Designing a minibinder for very short patch repair endonuclease

The target is the bacterial very short patch repair endonuclease.

Target sequence: MADVFDRKKRSQIMASIRGSGTSIERSLSRLLRELGIKPRCHQKHLPGSPDFVLYRQKVIIFTNGCFWHGHEKCKRAVLPTTNRTFWEHKVSNNIRRDRRQCRLLRKMGWSVITFWSCKKISVQNFAARLRRVGVKISV

Starting binder sequence: SLEEMLRIRARMNKFSEEDFQKLLEMARILKEKYGFSDEEIVDKLDNMFEGLEEIAGGNHEKFIREFKILYEELKNA

In silico complex, binder last:
Amino acid sequence: MADVFDRKKRSQIMASIRGSGTSIERSLSRLLRELGIKPRCHQKHLPGSPDFVLYRQKVIIFTNGCFWHGHEKCKRAVLPTTNRTFWEHKVSNNIRRDRRQCRLLRKMGWSVITFWSCKKISVQNFAARLRRVGVKISV
Amino acid sequence: SLEEMLRIRARMNKFSEEDFQKLLEMARILKEKYGFSDEEIVDKLDNMFEGLEEIAGGNHEKFIREFKILYEELKNA
């Protein structure tokens, strides 16, 4: 009986591994669909090439890989001991670039939300986040 | 590099060197056959480790056994 549940979970993991996009991108796409919001994706003409753009709502959503973007106090962001100085410099530069791009987008009038790839997000928490930046969410 | 990032993960998940080589081969398949970027691969493998931990419930031997099953499935797909 336990093998049946383990096999099903294993199949779900394999489907996620082979599926297009990152798991956080797929989760947010699903949540946006549940809320009736249709985003534009991967808009390269905007600073930082945002993963989701809600043009009507004037909201930009980034999904950040924790290692590459230096998520503080995150086990996925632990740096290698080999070449430590190189990795510290590379991640520090990414953090500075992320801050500059966010400031520029906000100066252009966008609300900017960032989600970390390590986080699981409920529709309730996502809706609350959108409401906080002024998006009107019915019920 | 991708290999350096995956060695960290292997160390954190207490992989043998043999199992680490399987992890590298998984990453190679995802890159070469499926065309995923390094960032996508790391994200997918981090989520795989979380899912394996959910199955294993803290049992490391079961974690590794389930990892090997996933590796064989991906290799033979």

All structures and binding effects here are model predictions, and experiments might show something different.

Would you expect p.Glu39Lys to destabilise the complex? Binder Glu39, in helix 3, hydrogen-bonds to the backbone of target Gly65 and rests against target Trp68. No, predicted stability stays about the same, and the starting design remains the reference, the best design so far. Lys39 bonds to the backbone of target Thr63 instead, which may offset the lost contacts.

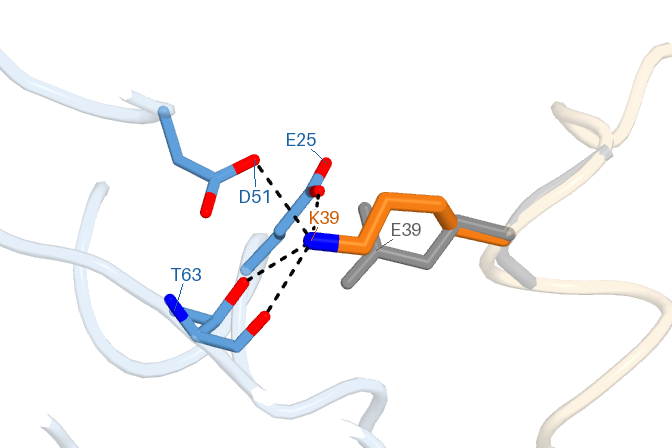
Position of p.Glu39Lys, with the old binder overlaid on the new pose, the old side chain gray, the new one orange and target Glu25, Asp51 and Thr63 blue. Only one of the repeated predictions is pictured each time, with dashes for its possible hydrogen bonds; the description keeps to bonds found in a majority of the models.

What does p.Lys62Glu do to target engagement? Binder Lys62, in helix 4, forms a salt bridge with target Asp6. Engagement is predicted to be essentially unchanged, so the reference stands. Glu62 puts like charges together, while binder Met5 and Ile8 gain contacts with target aromatic rings. The salt bridge appears dispensable.

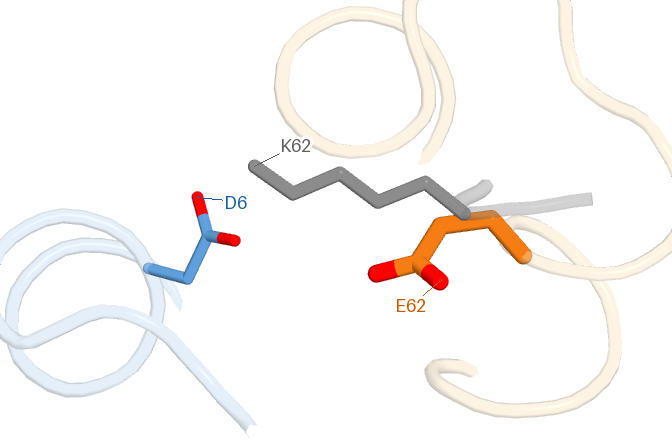
Close-up of p.Lys62Glu beside target Asp6.

How should p.Met5Ile bind relative to the reference? Binder Met5, in helix 1, lies against target Phe67 and Trp68. Predicted binding is greatly improved, and this candidate becomes the reference. Ile5 keeps both contacts and adds target Trp87. Nearby, binder Glu4 gains contacts with target Pro80 and Thr82, and binder Arg9 settles against target Arg76. A branched, less flexible side chain probably fits this aromatic cluster better and helps seat the helix.

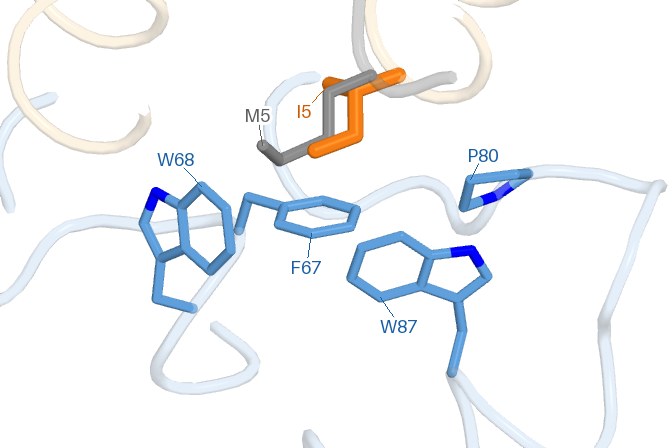
Close-up of p.Met5Ile with target Phe67, Trp68, Pro80 and Trp87.

Will p.Leu74Val let the binder engage the target more strongly? Binder Leu74, near the end of helix 4, touches target Met14. No, modelled engagement is about as strong, and leucine stays. The smaller valine still reaches target Met14, which may be enough here, although binder Tyr34 loses its contact with target Arg18.

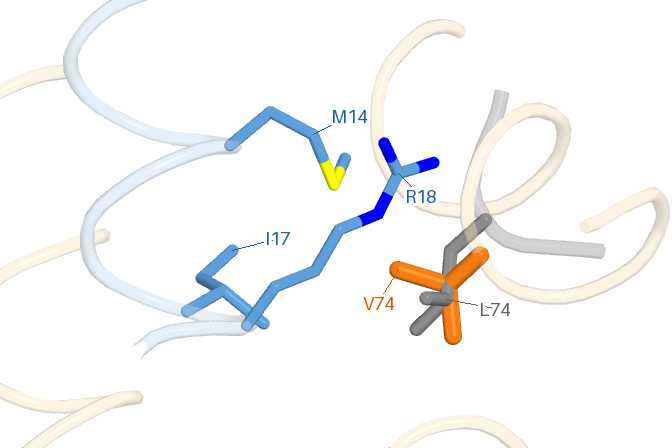
Close-up of p.Leu74Val with target Met14, Ile17 and Arg18.

After p.Leu70Arg, does the binder hold the target more or less avidly? Binder Leu70, in helix 4, nestles against target Arg10, Ile13 and Met14. Far less avidly, by prediction, and the replacement is dropped. The candidate cannot be placed reliably on the target, so its contacts are unknown. A likely cause is the arrival of a positive charge in a largely hydrophobic patch next to target Arg10.

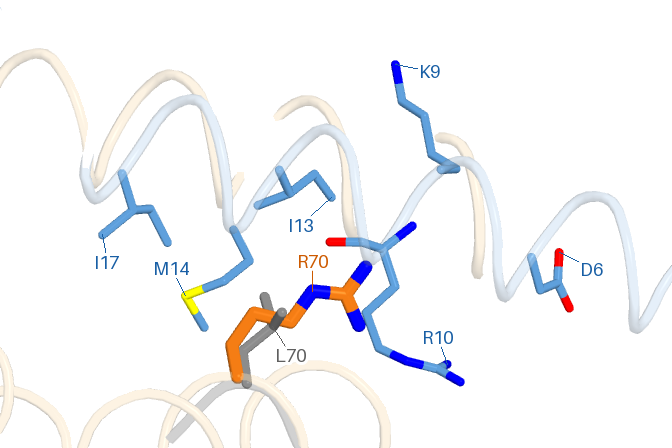
The p.Leu70Arg candidate overlaid on the reference pose, with target Asp6, Lys9, Arg10, Ile13, Met14 and Ile17.

Is the p.Glu4Asp candidate predicted to be the better binder? Binder Glu4, in helix 1, touches target Pro80 and hydrogen-bonds to target Thr82, Asn83 and Trp87. Yes, it is predicted better, and Asp4 joins Ile5 in the reference. Aspartate keeps the bonds to target Asn83 and Trp87 and lies against target Pro80, Thr82 and Trp87. The same charge on a shorter side chain seems to fit this loop more snugly, even without the bond to Thr82.

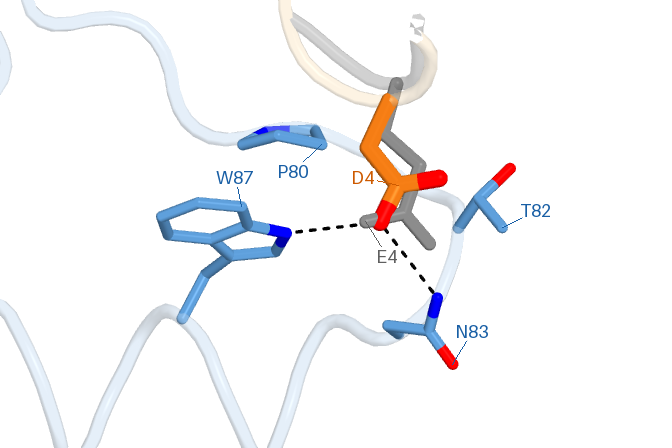
Close-up of p.Glu4Asp with target Pro80, Thr82, Asn83 and Trp87.

Would you expect p.Asp43Ile to destabilise the complex? Binder Asp43, in helix 3, sits against target Thr22. No, the complex is predicted to be stabilised, and Ile43 is carried forward. It touches target Gly65 and Ser117 as well as Thr22, and binder Glu39 regains its hydrogen bond to the backbone of target Gly65. Isoleucine plausibly fills the space better and avoids the cost of stripping water from a carboxylate.

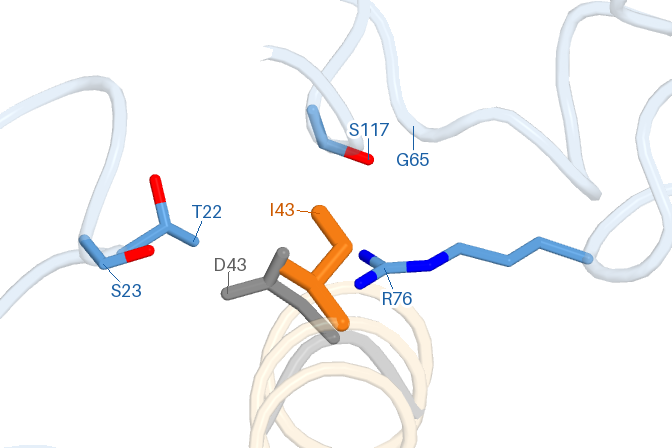
Close-up of p.Asp43Ile with target Thr22, Ser23, Gly65, Arg76 and Ser117.

What consequence would you predict for p.Phe36Leu? Binder Phe36, in the loop between helices 2 and 3, lies over target Arg18 and Gly19. Engagement is predicted to weaken, so phenylalanine stays. Leu36 makes no lasting contact with the target, suggesting that this spot needs the reach and flat face of the ring.

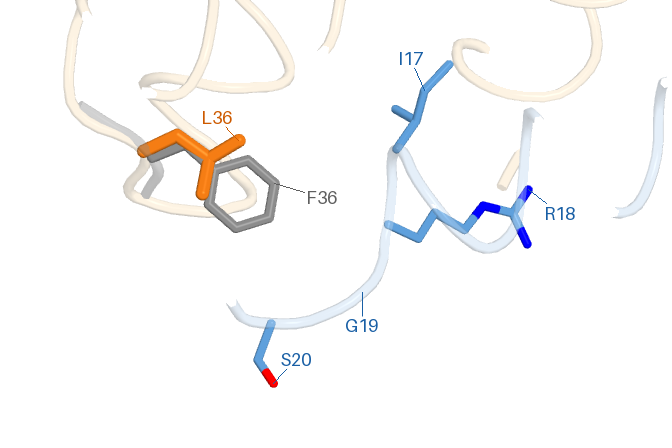
Close-up of p.Phe36Leu with target Ile17, Arg18, Gly19 and Ser20.

How should p.Leu70Lys compare with the reference? Binder Leu70 now contacts target Arg10 and Met14. Expected binding is greatly impaired, and the reference is kept. As with arginine, no dependable bound arrangement emerges. Both results suggest that a long hydrocarbon stem cannot stand in for leucine here when it ends in a positive charge.

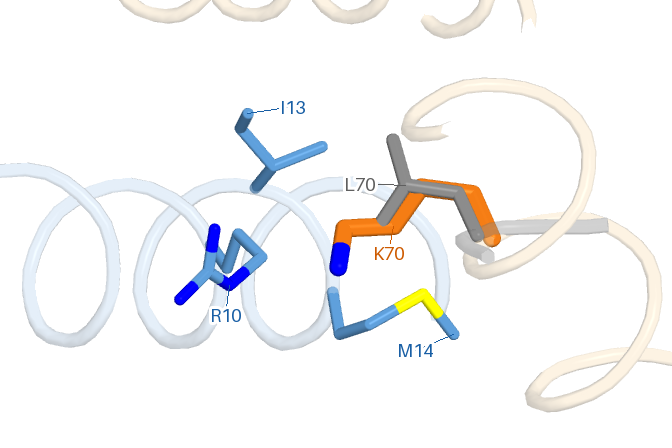
Close-up of p.Leu70Lys with target Arg10, Ile13 and Met14.

Will p.Ile55Lys let the binder engage more strongly? Binder Ile55, in helix 3, leans on target Asp6, Lys9 and Arg10. No, computed engagement is much weaker, and isoleucine is retained. Lys55 still touches target Asp6 and Lys9, but it loses Arg10 and forms no salt bridge. Its charge is probably unwelcome beside those two basic target residues.

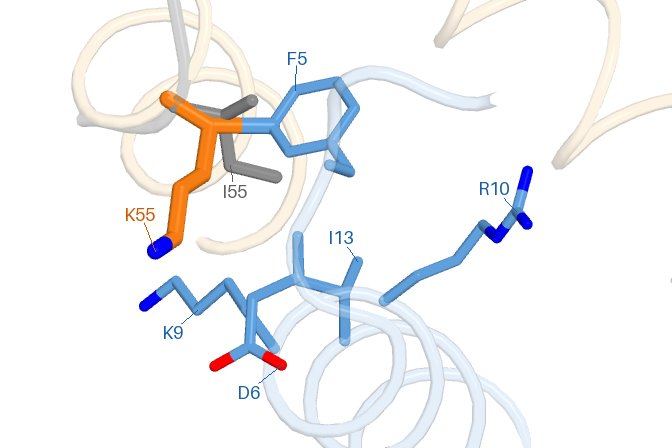
Close-up of p.Ile55Lys with target Phe5, Asp6, Lys9, Arg10 and Ile13.

After p.Lys44Val, is binding more or less avid? Binder Lys44, in helix 3, hydrogen-bonds to the backbone of target Ser16, Ile17, Gly19 and Gly21, rests on Ile17 and lies near the like charge of target Arg26. Far less avid, the prediction says, so lysine stays. The valine candidate has no well-defined placement. Lysine's amino group probably caps the backbone carbonyls where a target helix ends, which a short, nonpolar side chain cannot do.

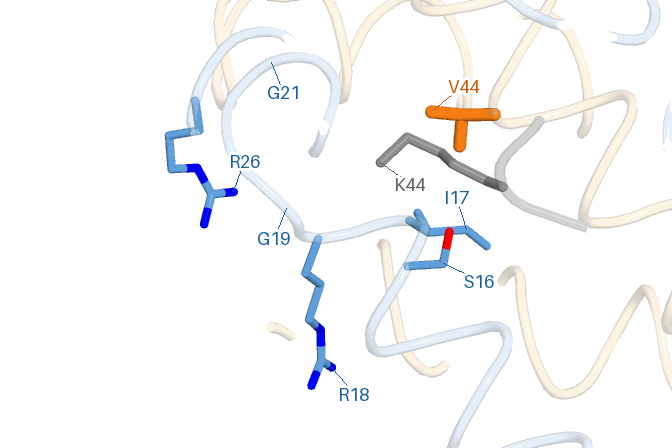
Close-up of p.Lys44Val with target Ser16, Ile17, Arg18, Gly19, Gly21 and Arg26.

Is p.Asp4Ser predicted to give the better binder? Binder Asp4 fits against target Pro80, Thr82 and Trp87 and hydrogen-bonds to target Asn83 and Trp87. No, it is predicted much worse and is set aside. Ser4 only grazes target Pro80 and Trp87. Elsewhere, binder Met12 loses target Lys75, while binder Tyr34 gains a hydrogen bond to target Arg18. Serine seems too small to reproduce the carboxylate's bonds.

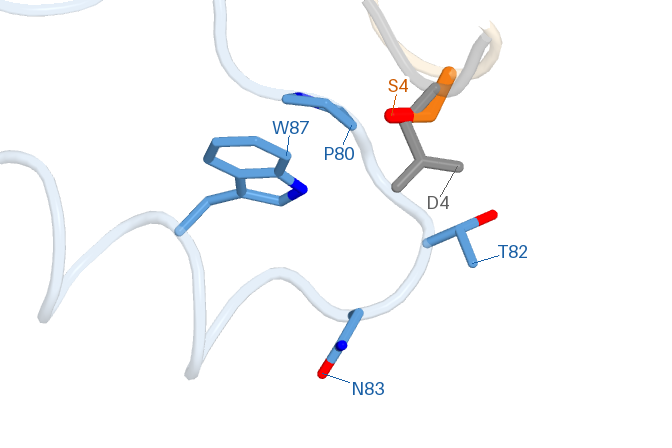
Close-up of p.Asp4Ser with target Pro80, Thr82, Asn83 and Trp87.

Would you expect p.Glu54Asp to destabilise the complex? Binder Glu54, in helix 3, makes a salt bridge with target Lys120. No, modelled stability is much the same, and the reference is unchanged. The shorter Asp54 has only marginal contact with target Lys9 and Lys120, so the bridge probably contributes little.

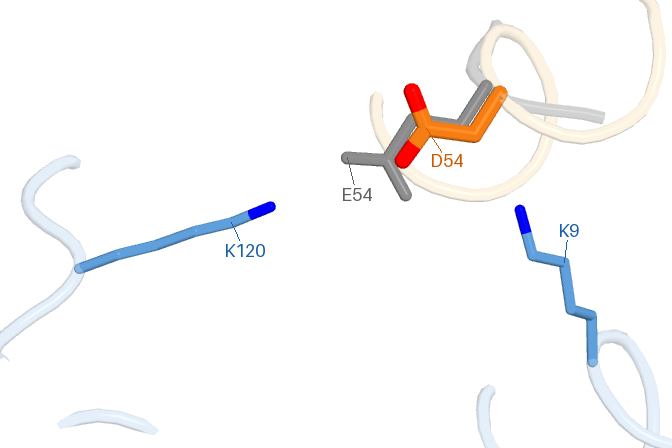
Close-up of p.Glu54Asp with target Lys9 and Lys120.

What follows from p.Asp4Arg for target engagement? This replacement again removes the binder aspartate that bonds to target Asn83 and Trp87. Much weaker engagement is predicted, and Asp4 remains. Arg4 merely brushes target Asn83 and Phe86, and binder Arg9 no longer lies against target Arg76. Taken with serine and glutamate, this points to a site that prefers an acid, especially a short one.

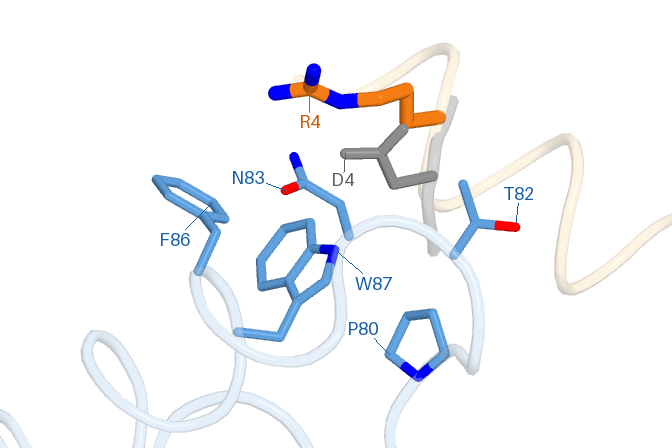
Close-up of p.Asp4Arg with target Pro80, Thr82, Asn83, Phe86 and Trp87.

How should p.Arg9Ala fare against the reference? Binder Arg9, in helix 1, lies along target Arg76 and hydrogen-bonds to its backbone. Predicted binding is severely impaired, so arginine is kept. No trustworthy structure of the complex results. Alanine can supply neither the reach nor the hydrogen bond, and helix 1 may lose an anchor.

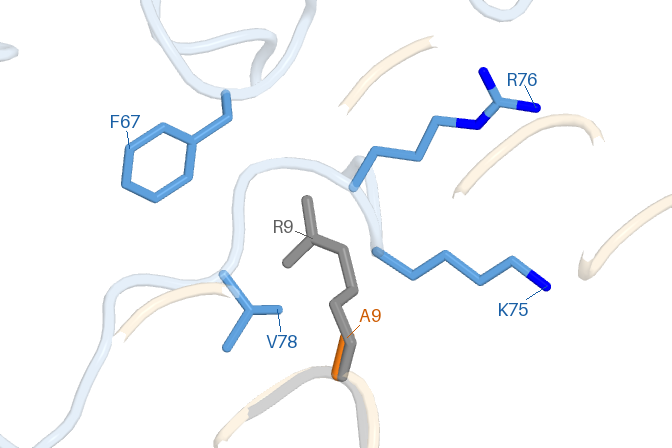
The p.Arg9Ala candidate overlaid on the reference pose, with target Phe67, Lys75, Arg76 and Val78.

Will p.Ile69Glu strengthen engagement? Binder Ile69, in helix 4, touches target Arg10. No, engagement is expected to be about as strong, and the reference holds. Glu69 rests on the same arginine without forming a salt bridge, and binder Glu73 gains contact with target Met14. The position appears to accept either a nonpolar or an acidic side chain.

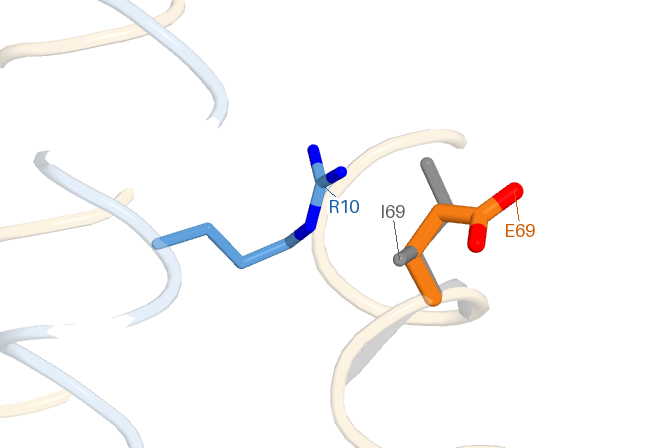
Close-up of p.Ile69Glu beside target Arg10.

After p.Glu73Asp, does the binder bind more or less avidly? Binder Glu73, in helix 4, forms a salt bridge with target Arg10. Apparently neither, as predicted binding is about level, and glutamate stays. Asp73 touches target Met14 and pairs with target Arg18 through a salt bridge and a hydrogen bond from its own backbone. That arginine also gains a bond to binder Tyr34 and loses contact with binder Leu74. The exchanges may roughly cancel.

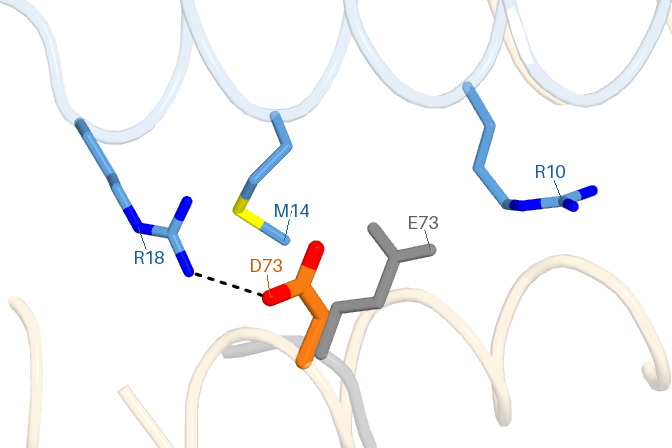
Close-up of p.Glu73Asp with target Arg10, Met14 and Arg18.

Is the p.Ile55Leu candidate predicted to be the better binder? Binder Ile55 contacts target Asp6, Lys9 and Arg10. No, it is predicted comparable and is not adopted. Leu55 keeps target Asp6 and Lys9 and loses Arg10, just as lysine does. Contacts alone therefore do not explain the gap between those two candidates, and charge is the likelier cause.

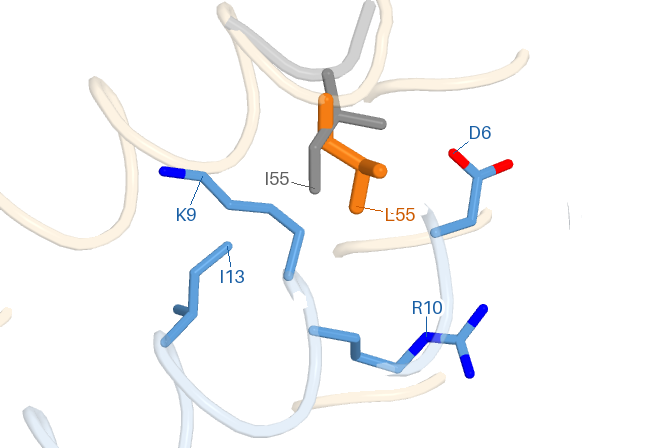
Close-up of p.Ile55Leu with target Asp6, Lys9, Arg10 and Ile13.

The best design overall is p.Glu4Asp/p.Met5Ile/p.Asp43Ile. It is predicted to bind far better than the starting design, and its interface is modelled with confidence.

Final binder sequence: SLEDILRIRARMNKFSEEDFQKLLEMARILKEKYGFSDEEIVIKLDNMFEGLEEIAGGNHEKFIREFKILYEELKNA

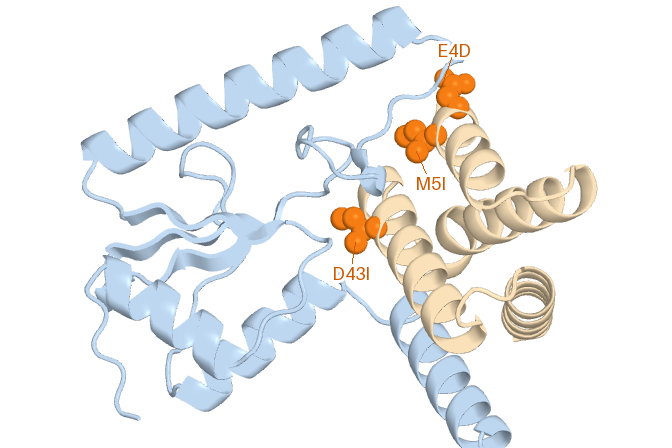
The whole final complex, with the target pale blue, the binder pale orange and the side chains of p.Glu4Asp/p.Met5Ile/p.Asp43Ile as orange spheres.

For this target, the predictions favor a helix 1 with a short acid at position 4 to bond with target Asn83 and Trp87, a branched hydrophobic residue at 5 against target Phe67, Trp68 and Trp87, and arginine at 9 to reach the backbone of target Arg76. In the middle of the binder, they favor an aromatic ring at 36 over target Arg18 and Gly19, isoleucine at 43 against target Thr22, Gly65 and Ser117, and lysine at 44 to bond with the target backbone between Ser16 and Gly21. Facing the target helix that carries Arg10, they favor hydrophobic residues, with isoleucine or leucine at binder position 55 and leucine at 70.

The predictions argue against positive charge at binder positions 4, 55 and 70, against serine at 4, and against trading Arg9, Phe36 or Lys44 for smaller nonpolar residues. Binder positions 39, 54, 62, 69, 73 and 74 each tolerate the one replacement tried. Overall, predicted binding seems to depend more on close hydrophobic fit and a few well-placed hydrogen bonds than on any of the salt bridges tested.